# Varying a minibinder against endoribonuclease YbeY

The target is endoribonuclease YbeY from the Parcubacteria group.

Target sequence: MRFQKLKNDILGKNYSLSIAFVDEKKSREINKKYRKKDKATNVLSFALRENFGELVLCKAVIKREIKNQPKNLERNFGNQLRFLVIHGMLHLKGLKHGQKMEKLEKKYLSRTKFLIK

Starting binder sequence: MTKEEVLEAMRKVYAKYLKFKASGPNVFVFSEEEFDMLEDIVNNVEDYLDDPIMRKFYELLKKRGKLDWWLEVMELVGKAFEEVEN

Structure prediction before any mutation:
Amino acid sequence: MRFQKLKNDILGKNYSLSIAFVDEKKSREINKKYRKKDKATNVLSFALRENFGELVLCKAVIKREIKNQPKNLERNFGNQLRFLVIHGMLHLKGLKHGQKMEKLEKKYLSRTKFLIK
Amino acid sequence: MTKEEVLEAMRKVYAKYLKFKASGPNVFVFSEEEFDMLEDIVNNVEDYLDDPIMRKFYELLKKRGKLDWWLEVMELVGKAFEEVEN
Repeated sequence: MRFQKLKNDILGKNYSLSIAFVDEKKSREINKKYRKKDKATNVLSFALRENFGELVLCKAVIKREIKNQPKNLERNFGNQLRFLVIHGMLHLKGLKHGQKMEKLEKKYLSRTKFLIK
Repeated sequence: MTKEEVLEAMRKVYAKYLKFKASGPNVFVFSEEEFDMLEDIVNNVEDYLDDPIMRKFYELLKKRGKLDWWLEVMELVGKAFEEVEN
């Protein structure tokens, strides 16, 4: 799997990562239940137990966000998906939004190739 | 869903479970179609409890209570096949 090396680099070889794609309805349900936000969102991350986590991604939200930025030619679905997976894994590692996370996001983005299929 | 459709979905999930078991700590991806398939199994299995695999899966599902994580659903499907067909 194309994300295997990225998972190993960020979370470690002993970490098991689940990536689930859901539609907008399911994203909204999960976000409301666990974050108390009644809206679909692009990515949710859940650290379920030590060395085990899940990312929940909504393709419809991701595509809508890219469409709303039509002049950003470097933001296609594959590049945005890769960014969100990196972002989600850094959250699973325990990082908060900030300069450290942004630096690591740039680092891992520069190492990886487009993964969309 | 017909009984045959539910069983076929369960067989596809079982194949995925076997790969998960064999690979150790890994990245595991559920497409929207696969996520829907897992949900369809959960929502339809109760109609076909005359089938021993579906009955076993249903028993395991009820014993676990509320499942919020679809990897766990896949694991219960796999366990049902293993316990019935083993």

All structures and outcomes here are computed predictions rather than measurements, so real binding may differ.

## Contacts with the target's helices and strands

What does p.Lys66Asp do to the starting binder, our first template? The binder's loop residue Lys66 lies near another positive charge, target Lys33.

Result: The predicted effect is neutral, and the template is kept. Asp66 forms a salt bridge with target Lys33, but an ion pair on a loop may be worth little when water competes for both charges.

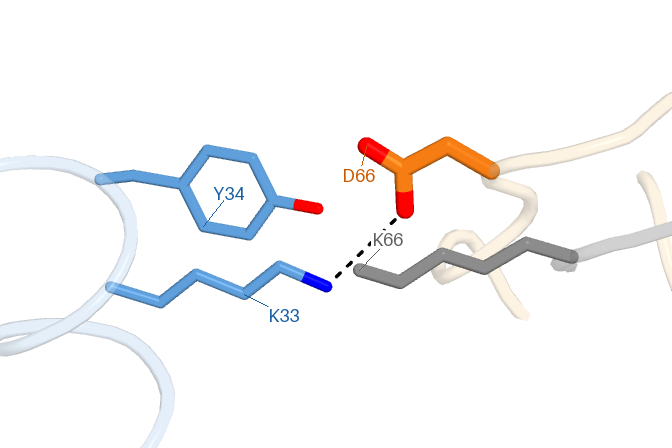
The p.Lys66Asp site with target Lys33 and Tyr34, showing the old side chain in gray, the new one in orange and target residues in blue. Throughout, dashed lines are the polar contacts of just the one model drawn; the text follows the consensus of the predictions, so the two can differ.

How does p.Glu32Gln fare? Glu32, in the binder's helix 2, rests against target Phe21 and Val22.

Result: Expected affinity is about the same, so the template stays. Gln32 still touches target Val22 and hydrogen-bonds to the target backbone at Phe21 and Asp23. The negative charge seems dispensable when the side chain keeps its length.

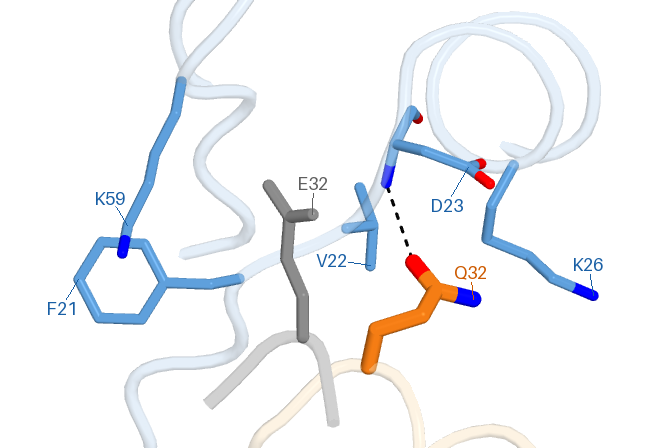
The p.Glu32Gln site with target Phe21, Val22 and Asp23.

What follows from p.Trp69Gly? This removes a binder loop side chain that lies against target Tyr34, Phe46 and Leu48.

Result: The mutant is predicted to match the template and is set aside. Gly69 only grazes target Leu48 and Glu54. Binder Asp68 loses its bonds to target Lys33 and Tyr34, while binder Lys66 escapes its repulsion and binder Pro25 gains a backbone hydrogen bond to target Lys7. These changes may cancel out.

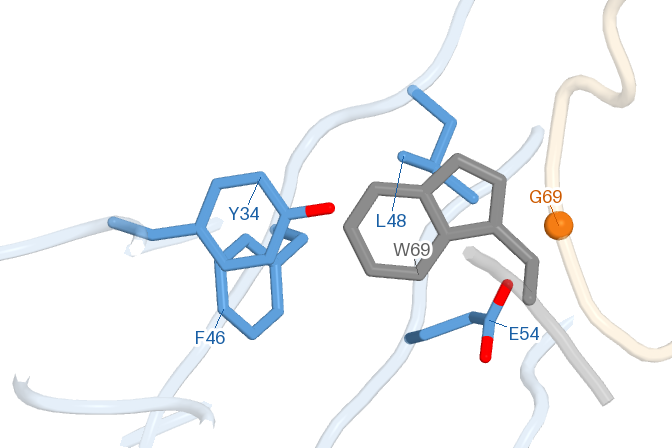
The p.Trp69Gly site with target Tyr34, Phe46, Leu48 and Glu54.

## The paired strand and helix 2

What is the effect of p.Phe28Ser? Phe28 belongs to the binder's strand, which pairs here with target Leu17 and Ile19 through backbone hydrogen bonds.

Result: The substitution is expected to reduce affinity and is dropped. The mutant cannot be placed reliably on the target. Serine can make the same backbone bonds, so those contacts do not explain the loss; perhaps its polar hydroxyl suits this site poorly.

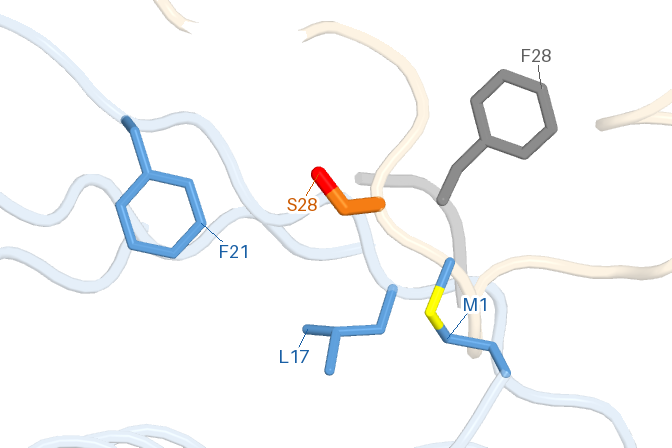
The p.Phe28Ser mutant laid onto the template's pose, with target Met1, Leu17 and Phe21.

How does p.Glu32Ser compare with the template? It shortens the helix 2 side chain that meets target Phe21 and Val22.

Result: The predicted effect is negative, so Glu32 stays. The binder's position on the target becomes uncertain. Since glutamine is tolerated, lost reach and packing are likelier causes than lost charge.

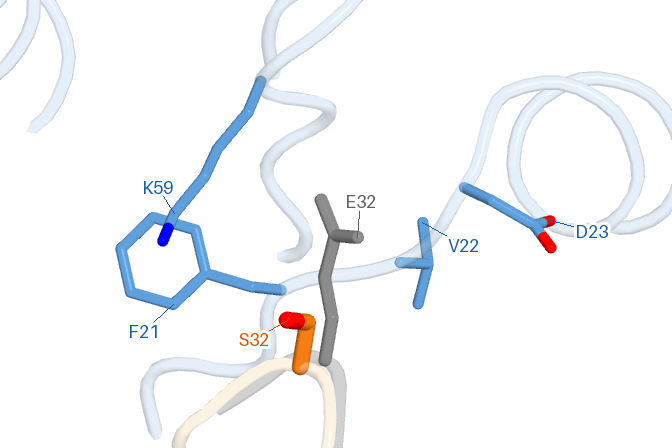
The p.Glu32Ser mutant laid onto the template's pose, with target Phe21, Val22 and Asp23.

What does adding a hydroxyl through p.Phe35Tyr do? Binder Phe35, also in helix 2, sits against target Ala20, Val22 and Lys26.

Result: This is expected to help, and the mutant becomes the template. Tyr35 touches the same residues, so no new contact explains the gain. Tyrosine may preserve the ring's packing while offering a more polar edge near the target's lysine.

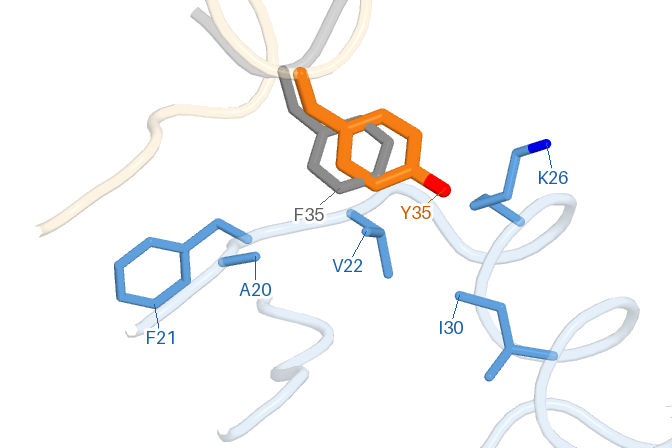
The p.Phe35Tyr site with target Ala20, Val22, Lys26 and Ile30.

## The strand and the loop leading into it

What happens with p.Pro25Glu? Pro25, in the loop before the binder's strand, contacts target Asn14.

Result: The predicted effect is positive, and Glu25 is carried forward. It lies against target Gln4, while binder Asn26 gains hydrogen bonds to target Gln4, Lys7 and the backbone of Lys13. Binder Val27 gives up its packing against target Leu17 and Ile19. A flexible, polar residue may let the loop settle where its neighbour can bond more fully.

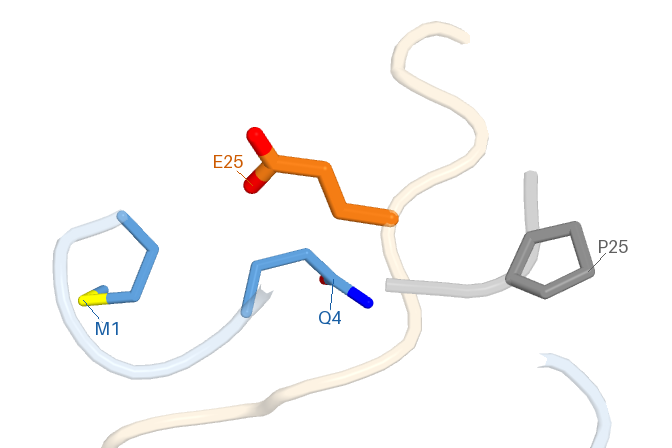
The p.Pro25Glu site with target Met1 and Gln4, the old binder laid onto the new pose.

How does the strand respond to p.Phe30Ile? Binder Phe30 touches target Ala20 and pairs with the target backbone at Ile19 and Phe21.

Result: Little change in affinity is predicted, and the template keeps Phe30. Ile30 makes the same contacts, with some packing rearranged elsewhere. Either hydrophobic, strand-friendly side chain appears adequate.

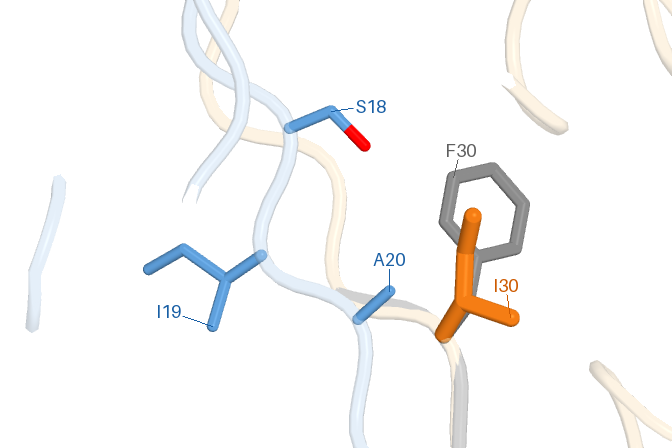
The p.Phe30Ile site with target Ser18, Ile19 and Ala20.

What about p.Phe28Ala? It leaves just a methyl group where the binder's backbone pairs with target Leu17 and Ile19.

Result: Alanine is expected to enhance affinity and joins the template. The backbone pairing holds, and binder Val27 regains contact with target Leu17. Taken with the serine mutant, this suggests that a small side chain eases the fit, provided it is nonpolar.

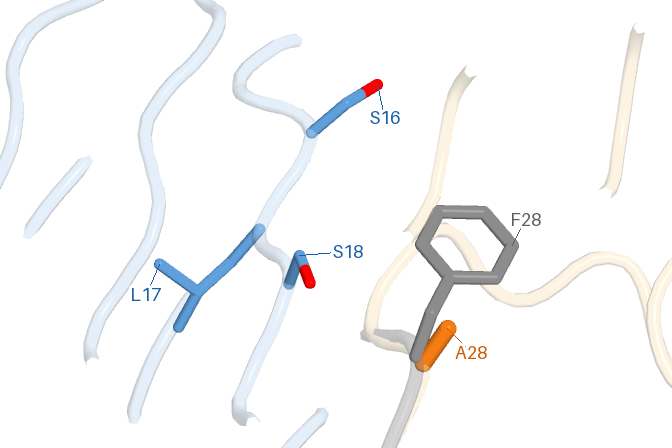
The p.Phe28Ala site with target Ser16, Leu17 and Ser18.

## Helix 4 and the loop before it

What does p.Trp69Gly do in the present template? Binder Trp69 now makes only glancing contact with target Glu54.

Result: Here the substitution is expected to help, and it is adopted. Gly69 merely brushes target Leu48, Phe52 and Glu54, so direct contacts explain little. Unlike in the starting binder, the tryptophan has almost no interface packing to lose, and removing it may let the loop relax.

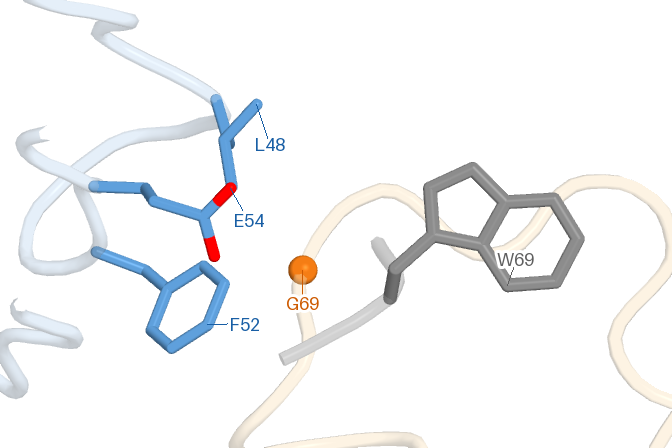
The p.Trp69Gly site with target Leu48, Phe52 and Glu54.

How does the charge reversal p.Glu72Arg play out? Glu72, in the binder's helix 4, forms a salt bridge with target Arg49 and leans on target Phe52.

Result: The prediction is essentially unchanged, as is the template. Arg72 loses both interactions and puts a positive charge near target Arg49. The site may be exposed enough for water to screen the repulsion.

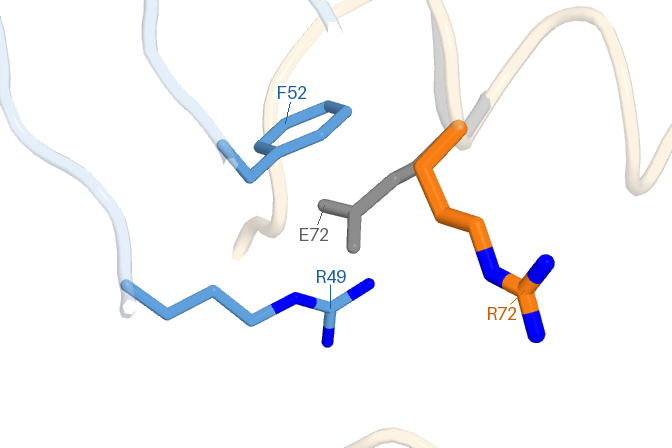
The p.Glu72Arg site with target Arg49 and Phe52.

And what of p.Glu72Asp, which shortens the acidic side chain facing target Arg49 and Phe52?

Result: It is expected neither to help nor to hurt, so Glu72 remains. Asp72 preserves both the salt bridge and the packing, consistent with a tolerant position.

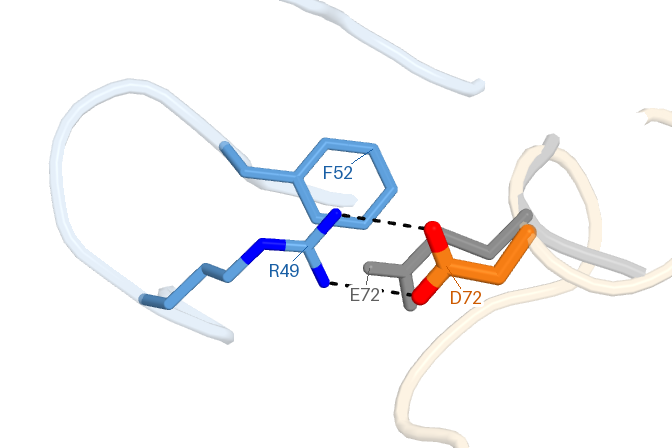
The p.Glu72Asp site with target Arg49 and Phe52.

What comes of p.Trp70Ser? Trp70, in the binder's helix 4, hydrogen-bonds to target Glu54 through its backbone.

Result: The predicted effect is positive, making this mutant the template. Ser70 keeps the backbone bond and adds a side-chain hydrogen bond to target Glu54. Binder Phe30 now meets target Ser18, and binder Leu67 meets target Tyr34. A small hydroxyl donor probably suits the carboxylate while letting the surfaces draw closer.

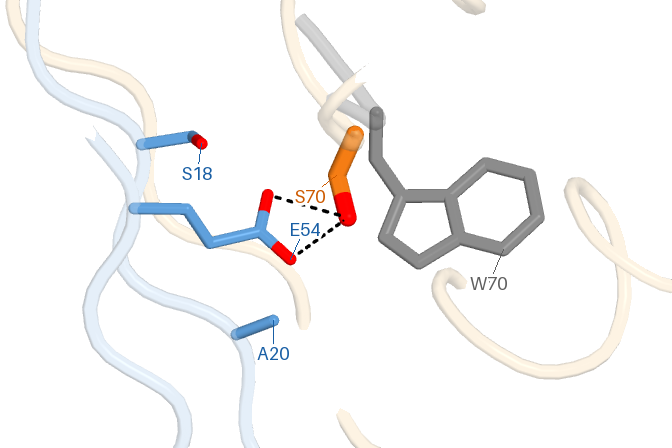
The p.Trp70Ser site with target Ser18, Ala20 and Glu54.

## The strand's flanking loops and helix 4

What is the effect of p.Glu25Phe? It places an aromatic ring where the binder's glutamate meets target Gln4.

Result: This is expected to reduce affinity sharply, and the template keeps Glu25. Phe25 makes a backbone hydrogen bond to target Ser16, but binder Asn26 loses its hydrogen bonds to target Gln4 and Lys13. The bulky, nonpolar ring probably pulls the loop away from these polar partners.

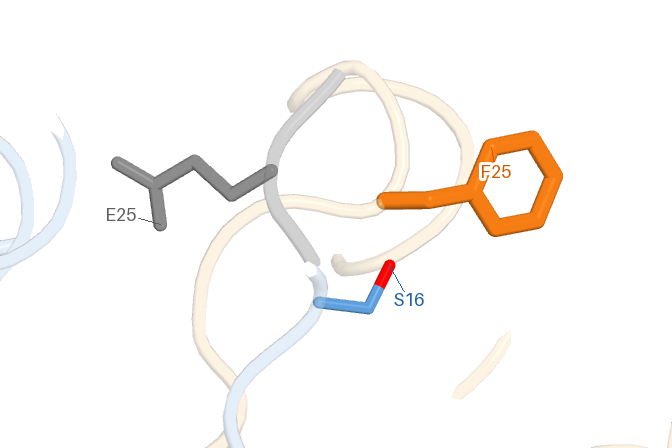
The p.Glu25Phe site with target Ser16, the old binder laid onto the new pose.

How does p.Ser31Met fare? Ser31, just after the binder's strand, scarcely reaches target Phe21.

Result: The predicted effect is negligible, and Ser31 stays. Met31 settles against target Phe21, and binder Glu32 gains a salt bridge with target Lys59 while losing contact with target Asp23. The cost of ordering a flexible methionine may offset the added contacts.

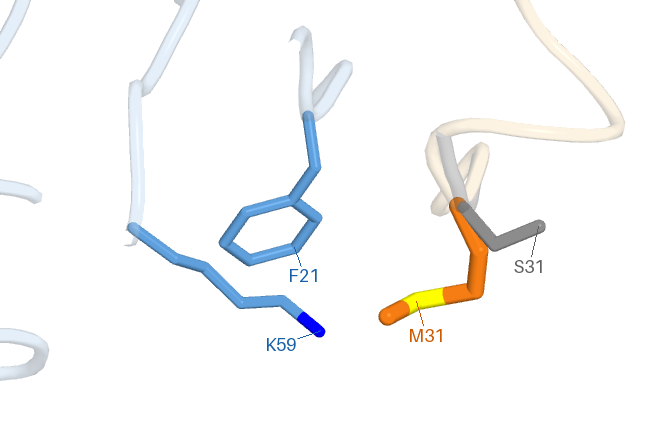
The p.Ser31Met site with target Phe21 and Lys59.

What does p.Glu72Asp do with Ser70 in the template? Binder Glu72 still pairs with target Arg49 and touches target Phe52.

Result: Predicted affinity again holds level, and the substitution is left out. Asp72 keeps both contacts. Binder Leu67 loses its packing against target Tyr34 and Leu48, perhaps balanced by relief of the repulsion between binder Lys66 and target Arg49.

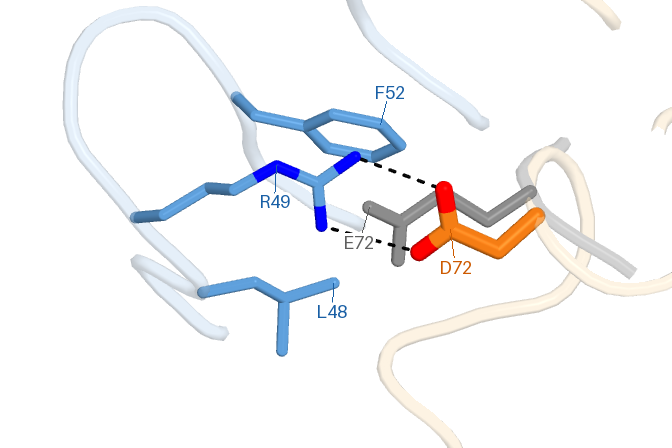
The p.Glu72Asp site with target Leu48, Arg49 and Phe52.

## The whole interface

The best design carries p.Pro25Glu + p.Phe28Ala + p.Phe35Tyr + p.Trp69Gly + p.Trp70Ser. It ranks far above the starting binder in the predictions, and its interface is modelled with confidence.

Final binder sequence: MTKEEVLEAMRKVYAKYLKFKASGENVAVFSEEEYDMLEDIVNNVEDYLDDPIMRKFYELLKKRGKLDGSLEVMELVGKAFEEVEN

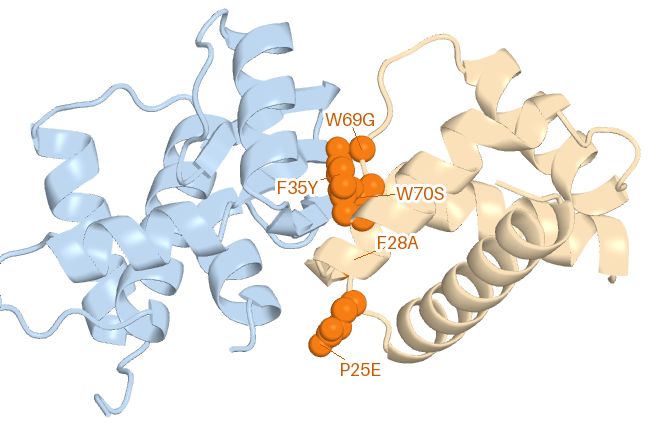
The final complex, with the target in pale blue, the binder in pale orange and side chains that differ from the start as orange spheres.

The predictions favor a binder strand whose positions 28 and 30 pair with the target backbone at Leu17, Ile19 and Phe21, with binder Val27 and Val29 supplying hydrophobic packing. Position 28 does best with alanine, while 30 accepts phenylalanine or isoleucine. In the preceding loop, polar Glu25 is preferred, apparently because it supports the hydrogen bonds of binder Asn26.

In helix 2, they favor tyrosine at 35 and a long polar residue, glutamate or glutamine, at 32. Near target Glu54, they favor small binder residues: glycine at 69, at least once the earlier substitutions are present, and a hydrogen-bonding serine at 70.

The choices predicted to hurt are serine at binder position 28 or 32 and, above all, phenylalanine at 25. Reversing the charge at 66 or 72, or adding packing at 31, is expected to make little difference.